Designing an antibody against a DUF2129 protein

On the DUF2129 domain-containing protein of Fructilactobacillus florum, the site considered here mixes acidic, basic and nonpolar side chains across strands and helices. Covering nonpolar surface is generally favorable, but stripping water from charges is costly, so a binder must balance the two.

Target sequence: MSEIPARTELIIGFLNQRSLRQLAKFGDMRYASLKMHYAIMYVNQADEQQQIEKIKQLRGIKSVAVAPTATLAADFAELNQQLSEDSQLS

Starting antibody Fv: VH: EVQLVESGGGLVQPDGSLRLSCAVSGYSSDDPSFINWIRQTPGKGLEWVASVNVVGIKYYNPSVKGRITISRDGSKNTFYLQMNSLRAEDTAVYYCAKSKQNIRFNWFDVWGQGTLVTVSS VL: DIQLTQSPSSLSASVGDRVTITCRASKSVSYSGRNNLNWYQQKPGRAPKLLIYAASKLQSGVPSRFSGSGSGTHFTLTISSLQPEDFATYYCQQTLSRPYTFGQGTKVEIK

Predicted starting complex, target first:
Amino acid sequence: MSEIPARTELIIGFLNQRSLRQLAKFGDMRYASLKMHYAIMYVNQADEQQQIEKIKQLRGIKSVAVAPTATLAADFAELNQQLSEDSQLS
Amino acid sequence: EVQLVESGGGLVQPDGSLRLSCAVSGYSSDDPSFINWIRQTPGKGLEWVASVNVVGIKYYNPSVKGRITISRDGSKNTFYLQMNSLRAEDTAVYYCAKSKQNIRFNWFDVWGQGTLVTVSS
Amino acid sequence: DIQLTQSPSSLSASVGDRVTITCRASKSVSYSGRNNLNWYQQKPGRAPKLLIYAASKLQSGVPSRFSGSGSGTHFTLTISSLQPEDFATYYCQQTLSRPYTFGQGTKVEIK
């Protein structure tokens, strides 16, 4: 049987520390920037859709995205720049 | 530059308690990374124990959950490992460690020198 | 939990030898082509020191004779020409999934 990768990497925008602490209960948090208001978290792929829906319903969560399938160039720098540019446009 | 210094190790009787400290210099209140405790025994090698970050998000190895509590002194860059109901298998050198943060990877590039905990029968 | 098994558990070698150590994971430690596997060196009485991160990336200050390769469940650490300061115990580590786990170690001894 072809195995789906065991983990899914989520990129999650949050408003404040309270929402960040609630978010942490839903998976394996890898990175949490209070300055840039996003977190990187792994969830089990078998529960991916269920966990995404639960996370989206948390108060103070602005966005949930599955990390792009890696190209060799995909990294945090590109995402961080995009988040900064979105903040400027608001 | 980040530096870590462990303390609080020693000899303790079975079922006893001990609190280890990790003093961290160069760790800011907005650092996105986790402080980790790793222990090492001759029989089991290296074992990740627990992690905590600046906002108090915590993770534990299931093997120690319920007996070991990680925490942070919010006014200082000091992190604690509270160890209760100690057993012979908890005898180890305990390290604290920190990574430089990469969003896609984790590794421990800064380690303390370790502190020895001995649980005697 | 993801178990890591290293081979060999120990070896004896001479200065100048090429040394290869393998690490096998019970489940893939790769995500989207990124390998969550690190290598550490540890000398007696000292904390582990990071050598290789992300399977193949050399940590700053680590000599170029160290290299890493592999993906999925099979990884190698190679020392191209062993030096006296390289006699130590080497550990692989996965960080894809908590609990983070380490291999049992490979002790490299002077012949």

Nothing here is measured; structures and outcomes alike are computed predictions. Residues are numbered sequentially along each chain, and each variant is built on and compared with the reference, the best design so far.

1. The starting design has no reliable placement on the target, so its contacts are unknown. Do heavy-chain P to W at position 32 and light-chain T to V at position 95 weaken or strengthen association? Result: Neither, by prediction. Placement stays uncertain, and neither substitution is kept.

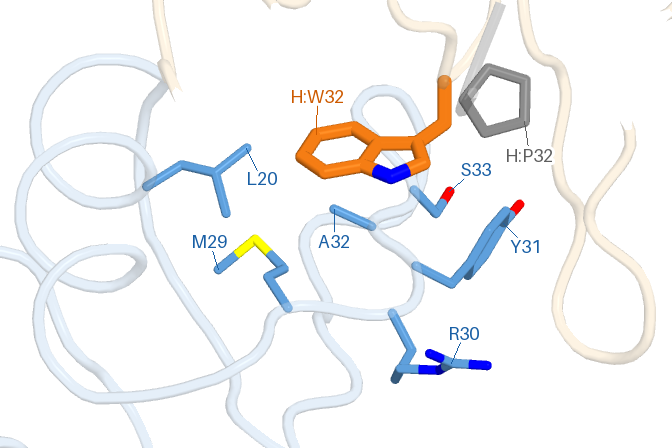
Heavy-chain P to W at position 32 near target Y31 and A32, with the old side chain gray, the new orange and target residues blue. The close-ups each come from a single predicted structure, whose polar contacts are dashed; some don't hold up in repeat predictions, and the text doesn't count them.

2. Heavy-chain I103, in CDR-H3, likewise has no assignable contacts. Is there any binding benefit from I to P at position 103? Result: Yes, a predicted benefit, and this becomes the reference. The binder now has a defined position, with the proline against target Y31. Proline restricts the backbone and may hold the loop in a suitable shape.

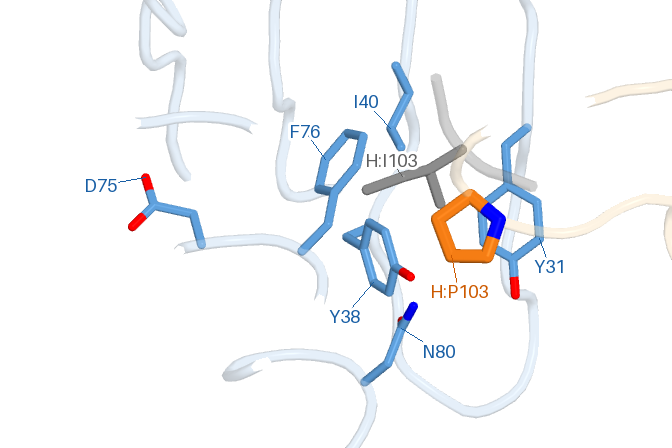
Heavy-chain I to P at position 103, with target Y31, Y38 and I40.

3. Light-chain R34 (CDR-L1) forms a salt bridge with target E9. Light-chain R98 (CDR-L3) forms another with target D28 and hydrogen-bonds to the target M29 backbone. Do R to N at position 34 and R to Y at position 98 improve affinity? Result: No, predicted affinity drops sharply. No dependable arrangement remains. Losing both charge pairs is the likely cause, though their shares cannot be separated.

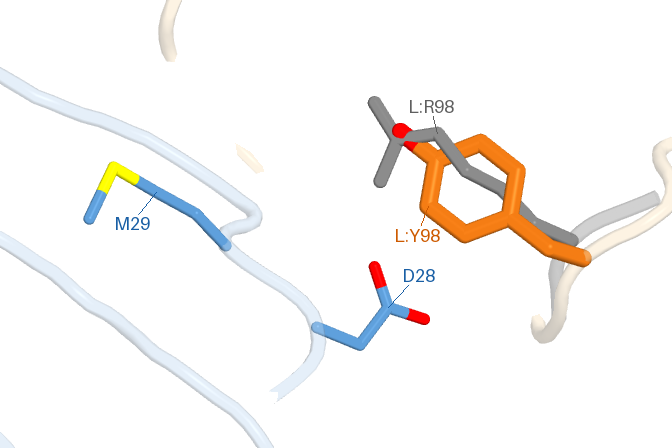
Light-chain R to Y at position 98, overlaid on the reference beside target D28 and M29.

4. Heavy-chain S29 (CDR-H1) and V54 (CDR-H2) only graze target L34. Do S to A at position 29 and V to D at position 54 weaken or strengthen association? Result: They weaken the modelled association. Placement becomes uncertain. A charge beside leucine may be costly, but such faint contacts do not settle the cause.

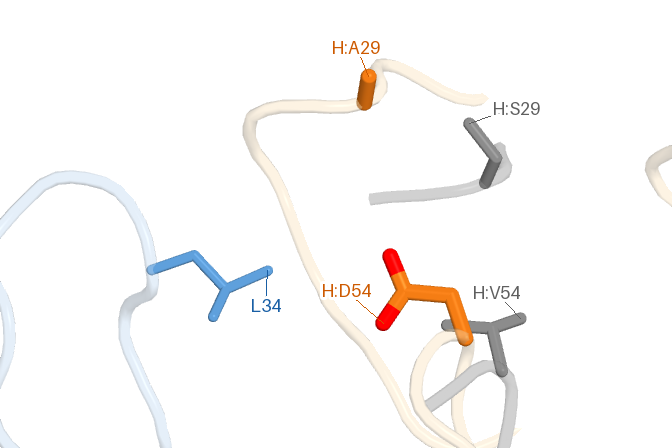
Heavy-chain S to A at position 29 and V to D at position 54, with target L34.

5. Heavy-chain P103 rests against target Y31. Any benefit from P to G at position 103? Result: None; it is a large predicted liability. The binder loses its defined position, probably because glycine removes both proline's contact surface and its backbone restraint.

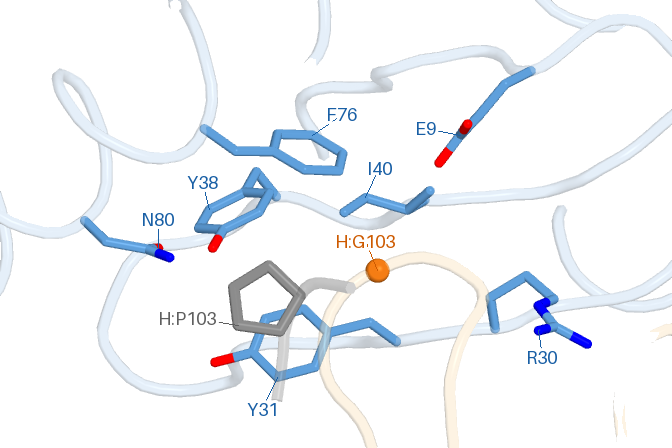
Heavy-chain P to G at position 103, overlaid on the reference near target Y31, Y38 and I40.

6. Heavy-chain N106 (CDR-H3) brushes target R30. Light-chain L96 (CDR-L3) hydrogen-bonds to that arginine through its backbone and lies against target Y42. Do N to I at position 106 and L to H at position 96 improve affinity? Result: Yes, predicted affinity improves greatly, and both enter the reference. Heavy-chain I106 presses against target R30, light-chain H96 keeps the backbone bond but leaves target Y42, and heavy-chain Y59 gains a hydrogen bond to the target A24 backbone. Isoleucine may cover the arginine's hydrocarbon stem, although neither substitution is tested alone.

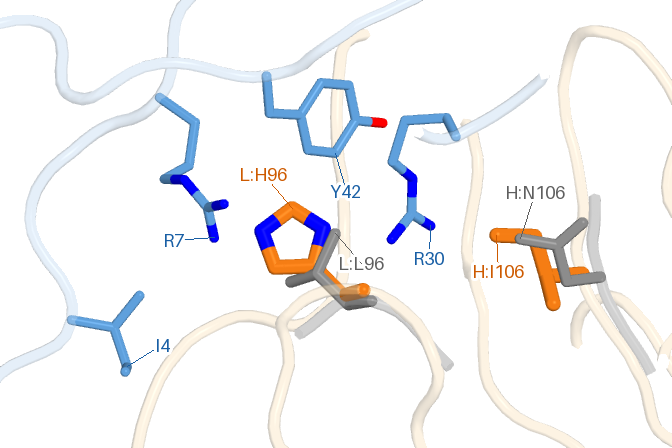
Light-chain L to H at position 96 and heavy-chain N to I at position 106, with target R7, R30 and Y42.

7. Heavy-chain I57 (CDR-H2) nestles against L20, R21 and A24 on a target helix. Does I to P at position 57 weaken or strengthen association? Result: It greatly weakens the computed association. The binder sits differently, with the proline against target I11 and Y38. Proline may distort this loop or fail to cover the helix as isoleucine does.

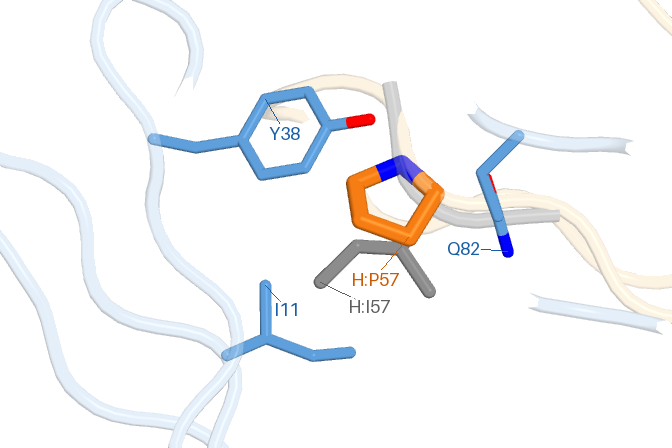
Overlay of heavy-chain I to P at position 57, with target I11 and Y38.

8. Heavy-chain Y59 (CDR-H2) hydrogen-bonds to the target backbone at A24, G27 and M29, while light-chain N36 (CDR-L1) skims target R30. Any benefit from Y to M at position 59 with N to W at position 36? Result: None; the predicted loss is large. No reliable complex emerges. Methionine lacks tyrosine's hydrogen-bonding hydroxyl, and tryptophan may crowd the interface; either could be responsible.

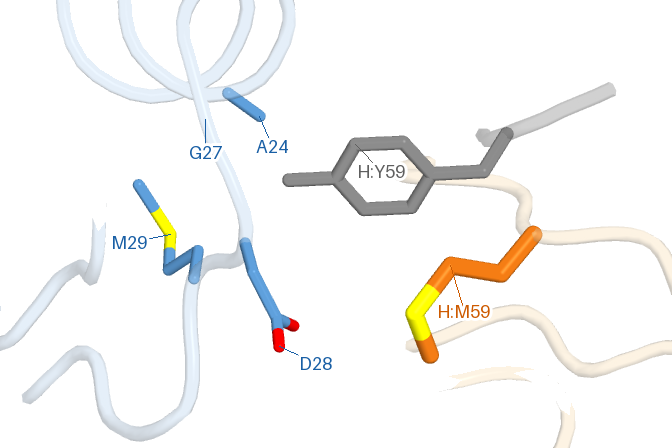
Heavy-chain Y to M at position 59, with target A24, G27, D28 and M29.

9. Heavy-chain I57 covers target L20, R21 and A24, and light-chain S97 (CDR-L3) hydrogen-bonds to target R7. Do I to K at position 57 and S to M at position 97 improve affinity? Result: No, expected affinity falls steeply. Lysine retains only target A24, and methionine meets target R7 without the hydrogen bond. The binder shifts: heavy-chain P32 gains target Y31, but it and heavy-chain V55 leave target L34, and heavy-chain Y59 loses its bond to target A24. The damage appears to spread beyond the substituted positions.

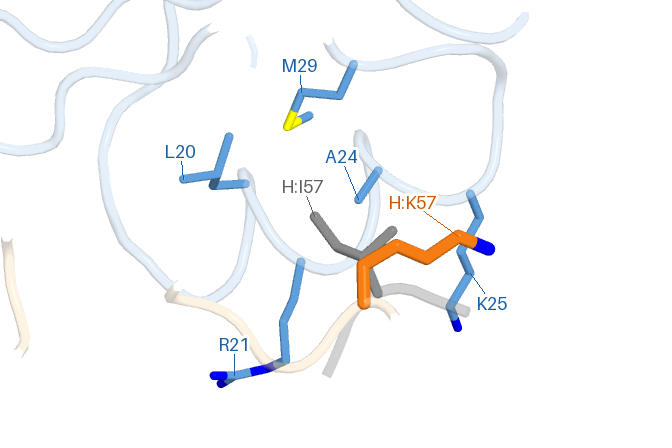
Heavy-chain I to K at position 57, with target L20, R21 and A24.

10. Heavy-chain P103 contacts the aromatic target residue Y31. Does P to F at position 103 weaken or strengthen association? Result: It is predicted to weaken it severely. The binder has no settled placement. As with glycine, losing proline's restraint may be what matters, and a larger nonpolar ring does not compensate.

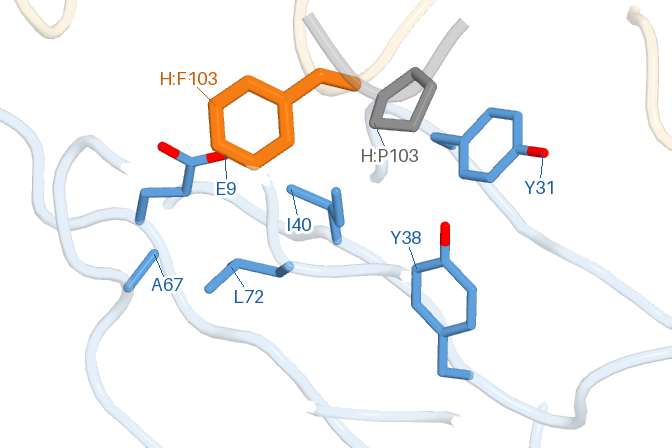
Heavy-chain P to F at position 103, overlaid on the reference near target Y31, Y38 and I40.

11. Heavy-chain N102 (CDR-H3) grazes target Y31, and the light-chain H96 backbone bonds to target R30. Any benefit from N to M at position 102 with H to M at position 96? Result: None; the pair is a major predicted liability. The binder shifts, and light-chain M96 lies against target R7 and Y42 without the backbone bond. Heavy-chain Q101 gains a bond to the target R30 backbone, and heavy-chain R104 a salt bridge with target E9, apparently too little to offset the altered fit.

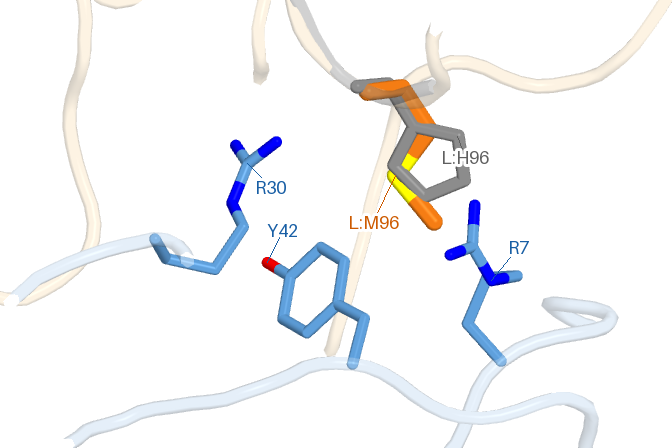
Overlay of light-chain H to M at position 96, with target R7, R30 and Y42.

12. In CDR-H3, heavy-chain N102 just reaches target Y31, and heavy-chain D109 has no lasting target contact. Do N to T at position 102 and D to A at position 109 improve affinity? Result: Yes, predicted affinity improves, and both join the reference. Threonine only skims target Y31 and E78, and alanine makes no consistent contact. However, heavy-chain Q101 gains a hydrogen bond to the target R30 backbone, and heavy-chain R104 a salt bridge with target D75. Either substitution may act indirectly through loop shape.

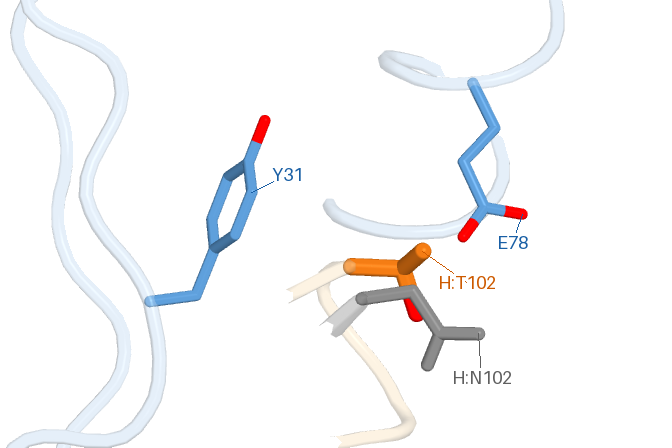
Heavy-chain N to T at position 102, with target Y31 and E78.

13. Heavy-chain P103 now fits against target Y31, A74 and E78, while light-chain R34 pairs with target E9. Do P to G at position 103 and R to Y at position 34 weaken or strengthen association? Result: They greatly weaken it in the model. The binder relocates, with glycine making backbone hydrogen bonds to target V64 and V66 and tyrosine brushing target E48, Q49 and I52. Glycine alone is harmful in variant 5, so the tyrosine's share is unclear.

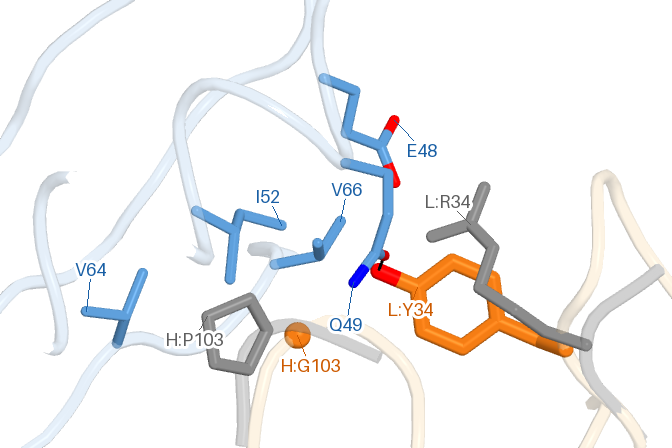
Overlay of heavy-chain P to G at position 103 and light-chain R to Y at position 34, with target E48, Q49, I52, V64 and V66.

14. Heavy-chain P103 sits among target Y31, A74 and E78. Any benefit from P to W at position 103? Result: None; predicted binding is far poorer. Placement is again unreliable. Since both tiny and bulky replacements fare badly, proline's particular geometry seems important.

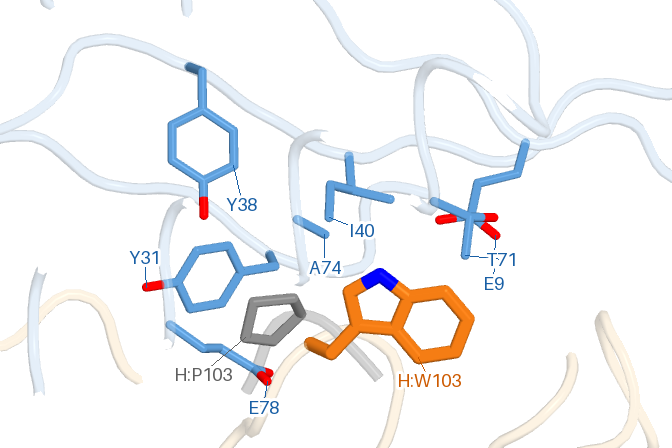
Heavy-chain P to W at position 103, overlaid on the reference near target Y31, A74 and E78.

15. Heavy-chain R104 (CDR-H3) lies against target D75 and forms a salt bridge with it. Does R to L at position 104 improve affinity? Result: No, predicted affinity is about steady, and the reference keeps arginine. The binder shifts, bringing the leucine and heavy-chain P103 against target F76. Nonpolar contact may make up for the lost charge pair.

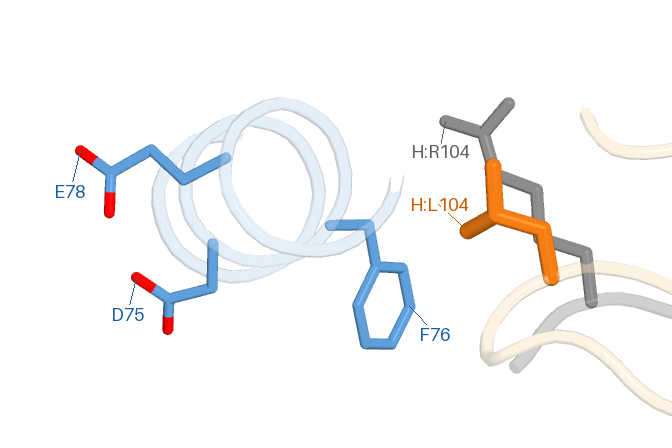
Heavy-chain R to L at position 104, with target D75, F76 and E78.

The best design is variant 12, with a confidently modelled interface and far better predicted binding than the start. It carries heavy-chain T102, P103, I106 and A109, and light-chain H96.

Final sequence: VH: EVQLVESGGGLVQPDGSLRLSCAVSGYSSDDPSFINWIRQTPGKGLEWVASVNVVGIKYYNPSVKGRITISRDGSKNTFYLQMNSLRAEDTAVYYCAKSKQTPRFIWFAVWGQGTLVTVSS VL: DIQLTQSPSSLSASVGDRVTITCRASKSVSYSGRNNLNWYQQKPGRAPKLLIYAASKLQSGVPSRFSGSGSGTHFTLTISSLQPEDFATYYCQQTHSRPYTFGQGTKVEIK

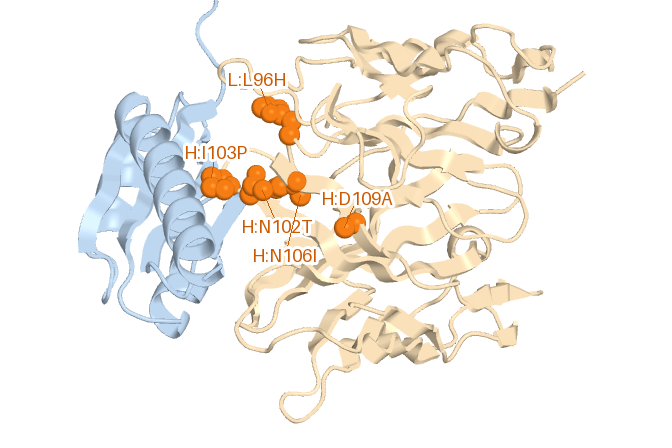
The final complex, with the target pale blue, the binder pale orange and side chains that differ from the start as orange spheres.

Against this target, the predictions most clearly favor proline at heavy-chain 103, beside target Y31, and a branched nonpolar side chain at heavy-chain 57, over target L20, R21 and A24. Heavy-chain P32 and V55 cover target L34. Paired substitutions suggest keeping heavy-chain Y59 for bonds to the target backbone, light-chain S97 for target R7, and light-chain R34 and R98 opposite target E9 and D28. They also favor heavy-chain I106 with light-chain H96 around target R30, and heavy-chain T102 with A109 in the supporting loop. Heavy-chain 104 accepts arginine or leucine. The predictions disfavor glycine or large aromatics at heavy-chain 103, proline at heavy-chain 57, and removing both light-chain salt bridges. Less certainly, they disfavor aspartate at heavy-chain 54 and lysine at heavy-chain 57, both near nonpolar target surface.